Mutating a minibinder against a DUF2971 protein

The target is a DUF2971 domain-containing protein from Gammaproteobacteria.

Target sequence: MLYKFLPPERVDVLEALRIRFTSVVSLNDPFECLLKIGEKEYELSPRDAVNSVNFVSLSRNHKNLLMWAHYADCHKGFVVAFHRNHRYFRDSNSVRYRRQRLDLNGAQPHRLTPEEITKSITLEKAVDWAYEEEERLFLEDVPKDIMSVGTDHWQQPILLNSFPKASLAAVYLGLRASEDLIDRIARALAENGIEIPIYRAKANRGEFSLTFDELKPVANKTPE

Starting binder: GILEELEVENRILEEEVLRVFNELIESDDEEEARRLLRRLLRAQKRFIINNQRLRRVRRVAGGDDDDETLEELVREFERRRR

A model of the two together, with the target as the first chain:
């Protein structure tokens, strides 16, 4: 499974079946813009980022409390689970976590492949972020349904790309999710003809961890 | 076919990434180094995308995915040639 943590205002992901692909300069970690190549360090600018690949950040772990706090609006939001083996997500790439950036100056044996050079620049981040268990799916140039809907704070385009509804596996609601959010998600799934389980987070008794209970379908209630 | 085309393109892109990377390491001029950095990022983007496509086509050729996936990739690939 691959998971996307979302704040409660992002139910549009389930309504329109589109996810956001981002640029490295738009991330919340400025260290991802720092590259050591040879004896020099470079800081990627917004102009440099026009040339870089866009990606969506996913997690292998839907239970991490820091992820719920940071990316699901303090547990008020939700998580969308995708089948990682679905052809849309199957080529997701694991992020490597290091304390020291890879030295590309050849202080190591001179067997750096183009793949290793590329991974060190596009799939590497500080070990402090290892709790994210991040996978990146890179945006291809060809999908004609790429939609630019504006610019972000870093003056990068906000790019949306459609994902197949068959790739959806489940939705997980946070500890503080409102009943309105639950109703909106259920409505979005029904309107798209999607039948997947919806779970609600619960605090484990005596532990700093989450469990998830499947929400039962609401029986049709006739007014009066 | 499409597999051989993607394999050739993959080798071309690998060579470009390596060439630009080595030129960047050897550059002493800041403006040239910045230009080479942008070229490296562009080459890596093309390499990543082509490598993703190649993996999908190889899975279909190996029987791990169905013919519908291959047809979809071919249609997508042909649209880009315009």
């Amino acid at each position: 499974m691959l998971y996307k943590f979302l704040p409660p205002e992002r139910v549009d992901v389930l309504e329109a079946l589109r996810i956001r692909f981002t640029s490295v300069v738009s991330l919340n970690d400025p260290f991802e813009c720092l590259l050591k190549i040879g004896e020099k360090e470079y800081e990627l600018s917004p102009r440099d980022a026009v040339n870089s690949v866009n990606f969506v950040s996913l997690s292998r772990n839907h239970k991490n409390l820091l992820m719920w706090a940071h990316y699901a609006d303090c547990h008020k939001g939700f998580v969308v689970a995708f089948h990682r083996n679905h052809r849309y997500f199957r080529d997701s790439n694991s992020v490597r976590y290091r304390r020291q950036r890879l030295d590309l100056n050849g202080a190591q044996p001179h067997r750096l492949t183009p793949e290793e050079i590329t991974k060190s620049i596009t799939l590497e981040k500080a070990v402090d972020w290892a709790y994210e268990e991040e996978e990146r799916l890179f945006l291809e140039d060809v999908p004609k349904d790429i939609m630019s809907v504006g610019t972000d704070h870093w003056q990068q385009p906000i790019l949306l790309n459609s994902f197949p509804k068959a790739s959806l596996a489940a939705v997980y609601l946070g500890l503080r999710a409102s009943e309105d959010l639950i109703d909106r998600i259920a409505r979005a799934l029904a309107e798209n003809g999607i039948e997947i389980p919806i779970y609600r987070a619960k605090a484990n008794r005596g532990e700093f961890s989450l469990t998830f209970d499947e929400l039962k379908p609401v029986a049709n209630k006739t007014p009066e | 076919g499409i597999l051989e085309e993607l394999e050739v393109e993959n080798r071309i892109l690998e060579e470009e990434v390596l060439r630009v990377f080595n030129e960047l390491i050897e550059s002493d001029d800041e403006e040239e180094a910045r230009r080479l950095l942008r070229r490296l990022l562009r080459a890596q983007k093309r390499f990543i995308i082509n490598n993703q496509r190649l993996r999908r086509v190889r899975r279909v050729a190996g029987g791990d995915d169905d013919d519908e996936t291959l047809e979809e990739l071919v249609r997508e690939f042909e649209r880009r040639r315009r």

All structures and effects here are computed predictions, not measurements.

The first design, E14D+R42S+Q44R+R80Y, is predicted to weaken binding greatly relative to the starting binder, our initial template. In the binder's second helix, S42 loses a backbone hydrogen bond to the target's N51, while R44 reaches further to bond with the target's T122. Arginine may be too bulky there, though the simultaneous mutations obscure the cause.

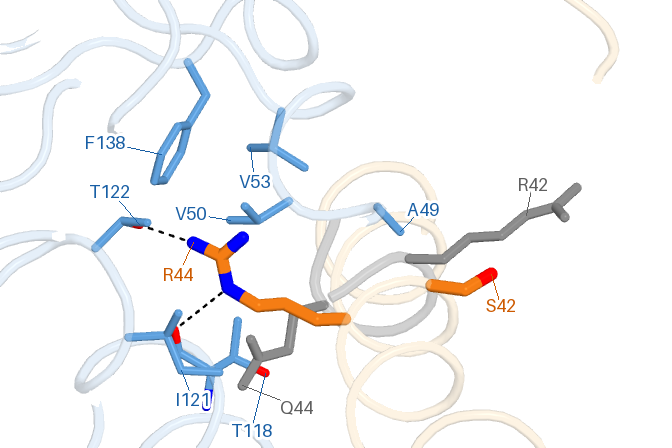
Q44R and R42S near the target's V53, T118, I121 and T122, with old side chains gray, new ones orange and target residues blue. The close-ups each come from a single predicted structure, whose polar contacts are dashed; the description keeps to bonds found in a majority of the models.

E14T+E72W+E76I leaves predicted binding about the same. T14 still rests against the target's P114. In the third helix, I76 meets the target's V142 and W72 only grazes the surface, so extra hydrophobic bulk at this edge seems to offer little.

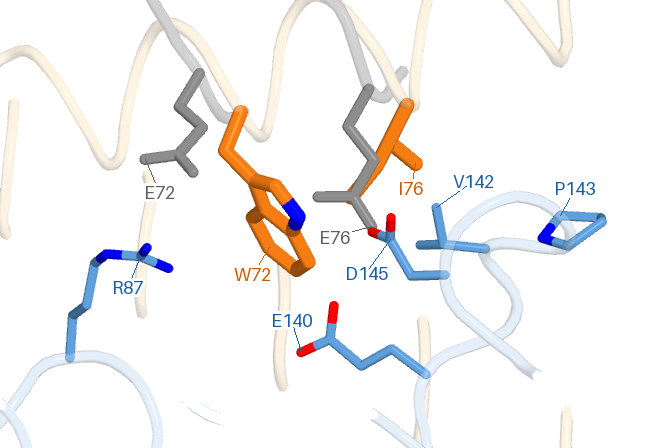
E76I and E72W beside the target's E140, V142 and P143.

V17I+Q52G+R59E+R80D brings a large predicted loss. The binder's Q52 hydrogen-bonded to the target's E140 and the backbone of F138. Glycine has no side chain to do this and tends to destabilize helices. That may outweigh the new salt bridge from E59 to the target's R90.

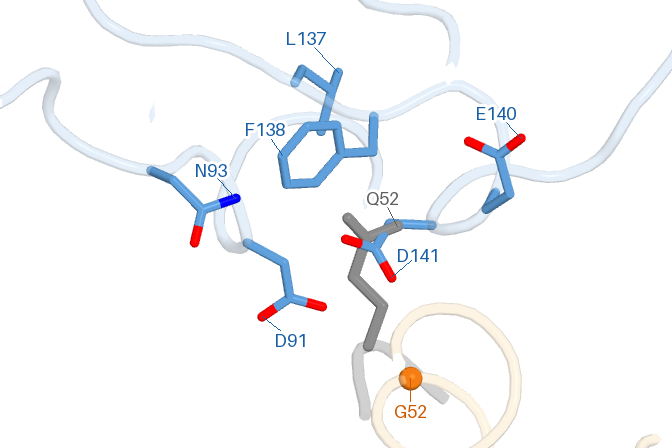
Q52G with the target's D91, F138, E140 and D141.

D28N+L41K+K45N+R80A is predicted to diminish binding sharply, and yields no reliable model of the complex. In the template, L41 lies against the target's D48, N51 and S52, and K45 against its S52 and V53. Burying a charge at 41 could be costly, but that is conjecture.

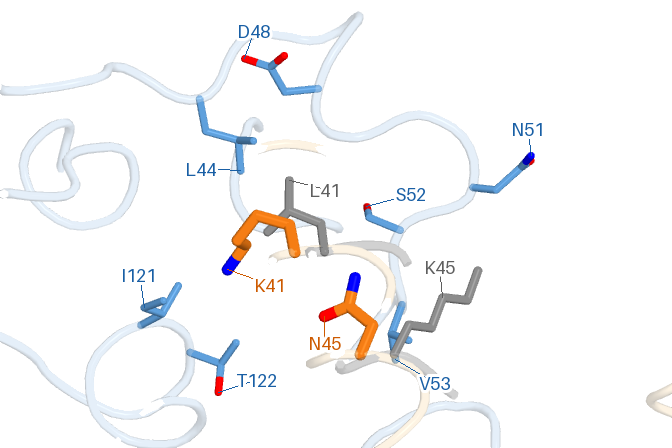
L41K and K45N near the target's D48, N51, S52 and V53.

V17I+F21V+I25A+L41M is predicted to strengthen binding. The flexible M41 trades the target's polar D48 and N51 for its hydrophobic L44 and I121. In the first helix, I17 adds contact with the target's I117, while the smaller V21 and A25 settle against its N105. The binder's L24 and D28 also gain bonds to the target's Y42 and K40, suggesting a closer overall fit. This becomes the template.

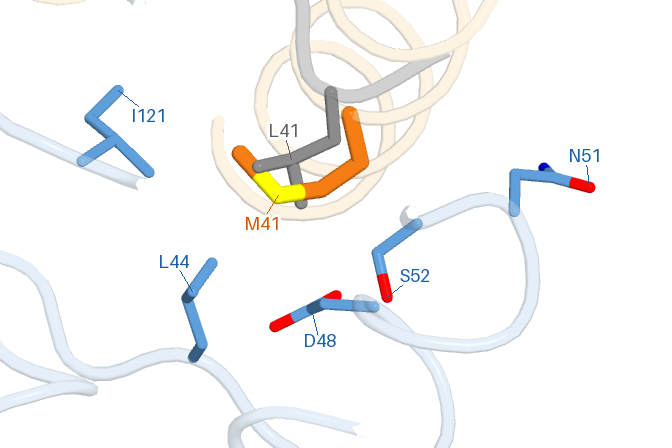
L41M among the target's L44, D48, N51, S52 and I121.

With L37I+I48V+I49F, predicted binding hardly moves. The binder's I37 keeps the leucine's partners. The shorter V48 lets go of the target's V53 and T118 but holds F138, while F49 extends to the target's D141. These changes may offset one another, and the template stays.

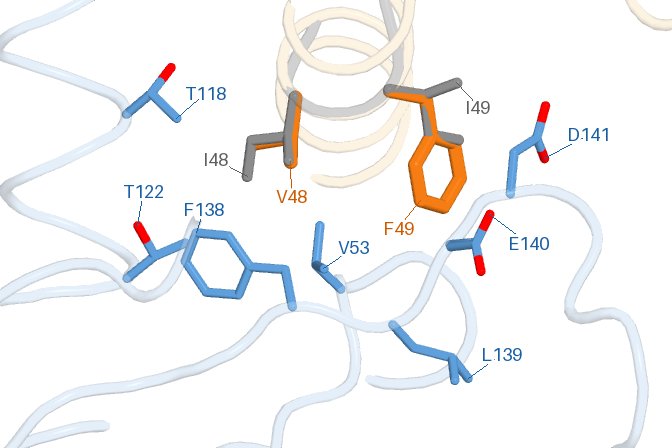
I48V and I49F near the target's V53, T118, F138, E140 and D141.

M41L+K45G+F47R gives a predicted loss. L41 retains the methionine's contacts, but G45 nearly loses the target's V53. The binder's new R47 forms a salt bridge with the target's E115, which apparently cannot make up for removing an aromatic ring and putting glycine in a helix.

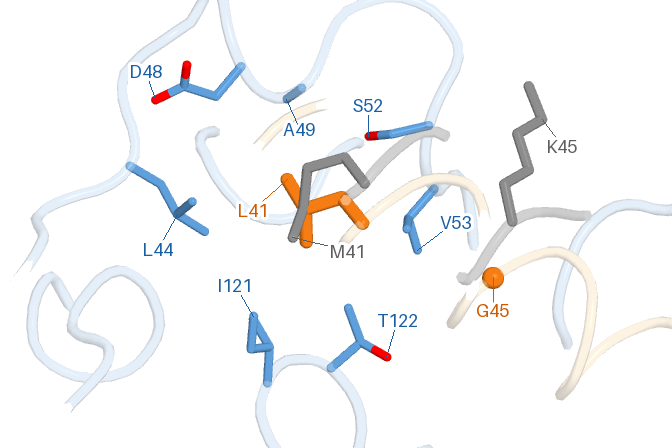
M41L and K45G beside the target's L44, D48, S52, V53 and I121.

A25S+L40I+M41W is predicted to weaken binding substantially. S25 and I40 touch what their predecessors did, and W41 adds the target's N51. However, the binder's L37 and R38 lose contact with the target's D48 and R47, respectively, so the rigid tryptophan may be wedging the helix away.

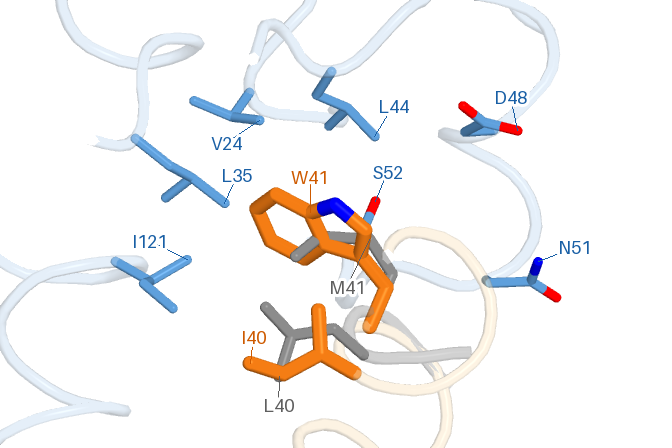
M41W and L40I with the target's L44, N51, S52 and I121.

S27T+R59D+D65S makes no appreciable difference to predicted binding. T27 keeps a backbone hydrogen bond to the target's K40, an interaction that needs no particular side chain. The binder's salt bridges from R59 to the target's D91, and from D65 to its R87 and R90, disappear, suggesting that these peripheral pairs are dispensable.

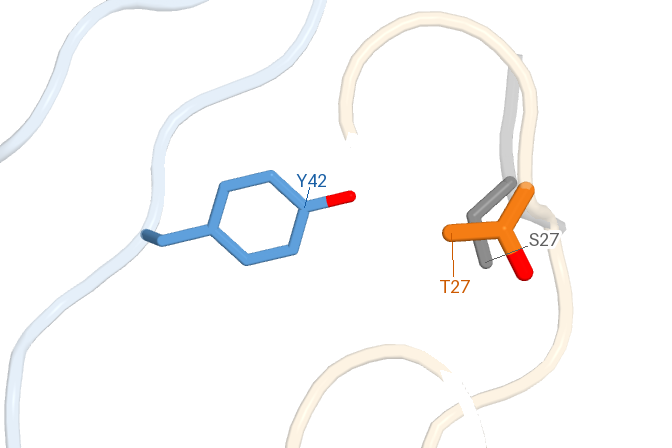
S27T near the target's Y42.

For R38L+K45Q+F47I+R55K, the predicted loss is large, and the binder cannot be placed with confidence. The replaced side chains spanned the site: R38 paired with the target's D48, K45 touched its V53, F47 covered its E115 and T118, and R55 paired with its D91 and D141. Which change matters most is unknown.

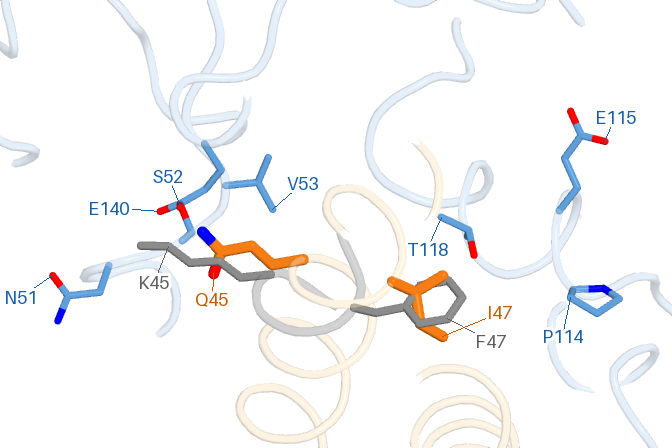
K45Q and F47I near the target's S52, V53, E115 and T118.

A33D+R34N+F47L+R59Y is predicted to diminish binding. N34 gives up the arginine's salt bridge with the target's D48 and its hydrogen bond to the E43 backbone. L47 only brushes the target's T118, where phenylalanine offered a broad face. D33 and Y59 stay against the target's Y42 and R90, though D33 puts a charge beside an aromatic ring.

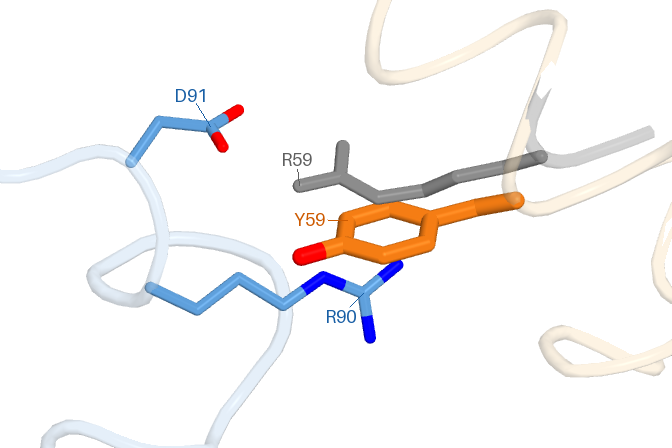
R59Y beside the target's R90 and D91.

R38K+K45M+R59K also comes out as a predicted loss. Both new lysines drop the arginines' salt bridges, to the target's D48 and D91, and M45 leaves the target's V53 for D141. Since R59 already appeared dispensable, positions 38 and 45 are the likelier causes.

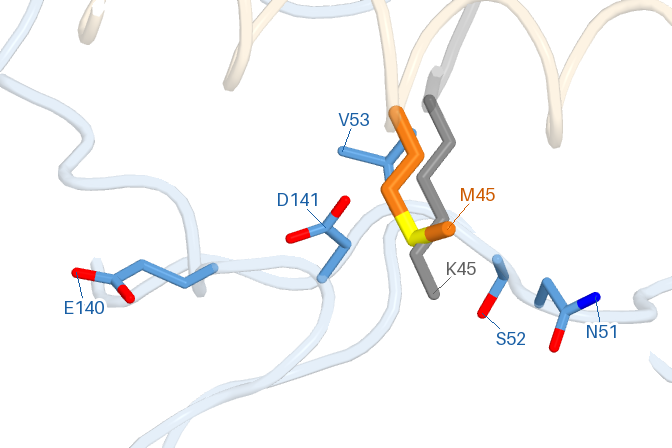
K45M with the target's V53, E140 and D141.

A25G+R38E+K45E+I49Y is predicted to weaken binding. E38 pairs with the target's R47 but sits near its acidic D48, and E45 approaches its acidic E140. Repulsion may contribute, as may G25 losing touch with the target's N105. Y49 simply keeps the isoleucine's contact with E140.

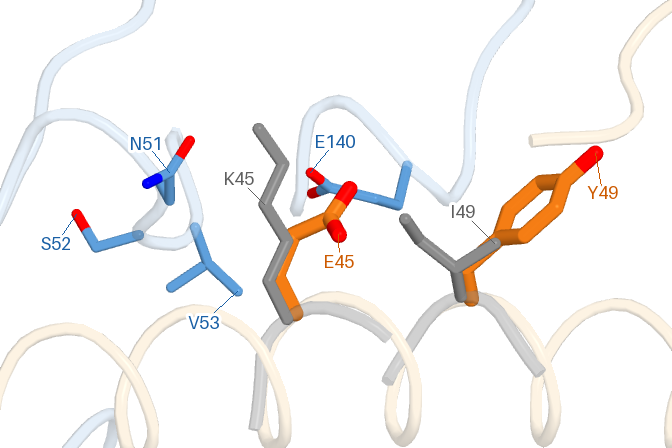
K45E and I49Y near the target's S52, V53 and E140.

V21F+S27T+Q52G+R80D produces a predicted loss. The restored F21 reaches the target's I37, but both it and A25 part from the target's N105. G52 largely gives up the target's D141, while T27 and D80 change little. A bulkier 21 and a stripped 52 are both plausible causes.

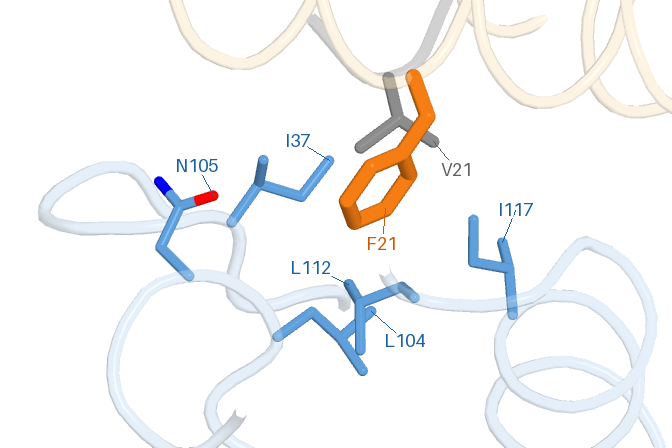
V21F among the target's I37, L104, N105 and I117.

N22D+Q44V+Q52R is predicted to boost binding. D22 turns a glancing contact with the target's R111 into a salt bridge. R52 pairs with the target's D91 and hydrogen-bonds to its F138 backbone, a good match for this acidic patch. V44 sacrifices a hydrogen bond to the target's T118 and sits loosely near I121. Charge pairing probably helps, although no mutation is tested alone. All three enter the template.

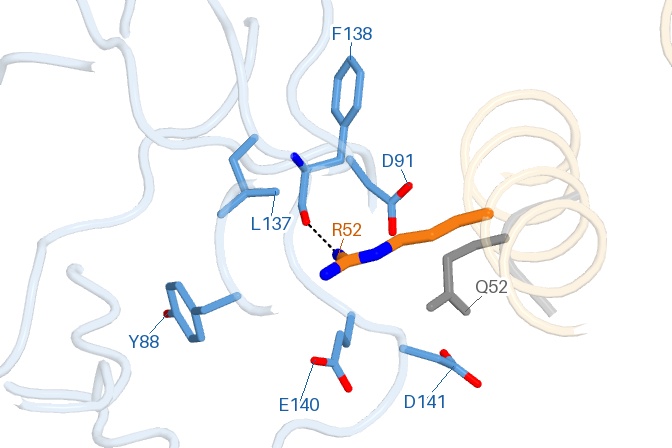
Q52R with the target's D91, F138, E140 and D141.

E14R+R34K+R80T has no clear effect on predicted binding. R14 gains a salt bridge to the target's E115 and T80 meets its V142, while K34 loses the arginine's bonds to the target's E43 and D48. Gains and losses may cancel, and the template is unchanged.

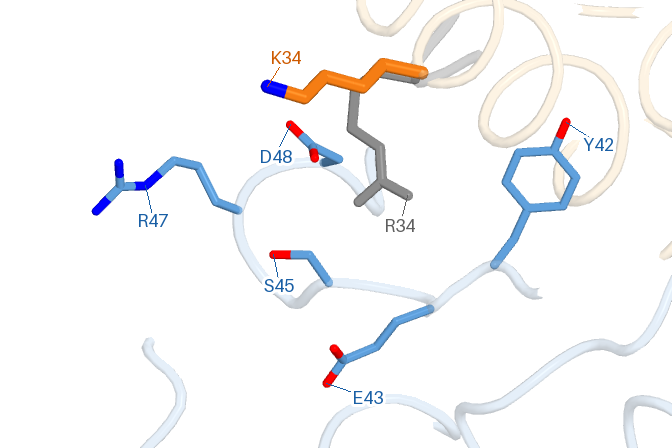
R34K near the target's E43, R47 and D48.

E14D+M41L+D65S+R80L likewise leaves predicted binding level. L41 keeps the target's L44 and exchanges I121 for A49, so leucine seems an acceptable substitute here. D14 stays on the target's P114, S65 replaces a salt bridge to its R90 with a hydrogen bond, and L80 touches its V142. None is carried forward.

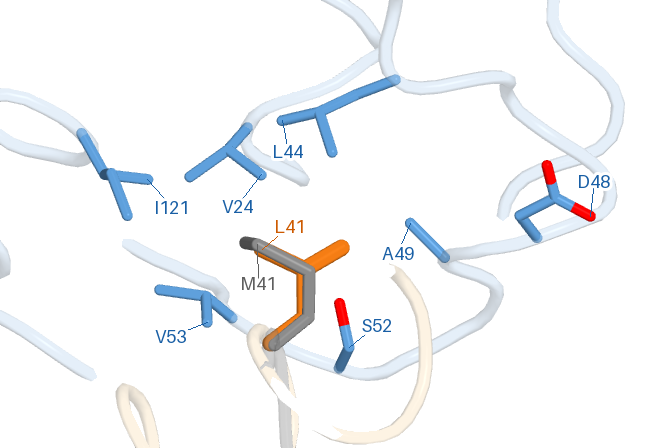
M41L beside the target's L44, A49 and I121.

The best design is therefore the starting binder with V17I+F21V+N22D+I25A+L41M+Q44V+Q52R. It has a confidently modelled interface and a large predicted gain over the start.

Final binder: GILEELEVENRILEEEILRVVDELAESDDEEEARRLLRRLMRAVKRFIINNRRLRRVRRVAGGDDDDETLEELVREFERRRR

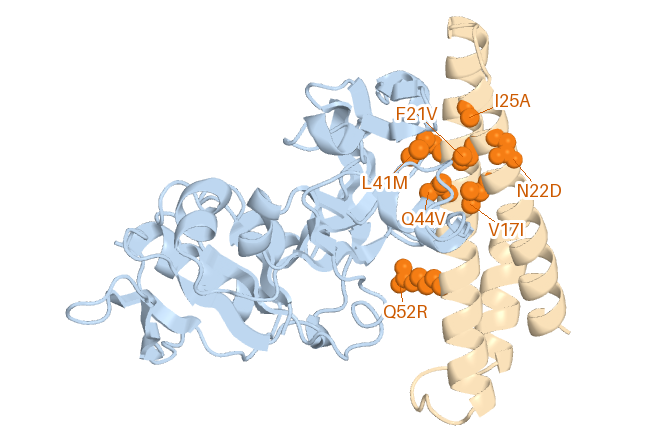
The final complex, with the target pale blue, the binder pale orange and the mutated side chains as orange spheres.

The predictions favor a binder with moderately sized hydrophobic side chains at the center: methionine or leucine at 41 against the target's L44, isoleucine or valine at 48 against its F138, and phenylalanine at 47 over its T118. In the first helix, they favor I17 against the target's P114 and I117, with the small V21 and A25 beside its N105.

Around that center, they favor matched charges, with the binder's D22 facing the target's R111, R52 facing its D91, and R34 and R38 near its D48. The binder's K45 is worth keeping, since every design that replaces it has weaker predicted binding. Positions 14, 59, 65 and 80 appear more forgiving.

The choices to avoid are lysine or tryptophan at 41, arginine at 44, glycine at 25, 45 or 52, and acids at 38 and 45. Because mutations always came in groups, each of these preferences is an inference about a position's share in a combined result.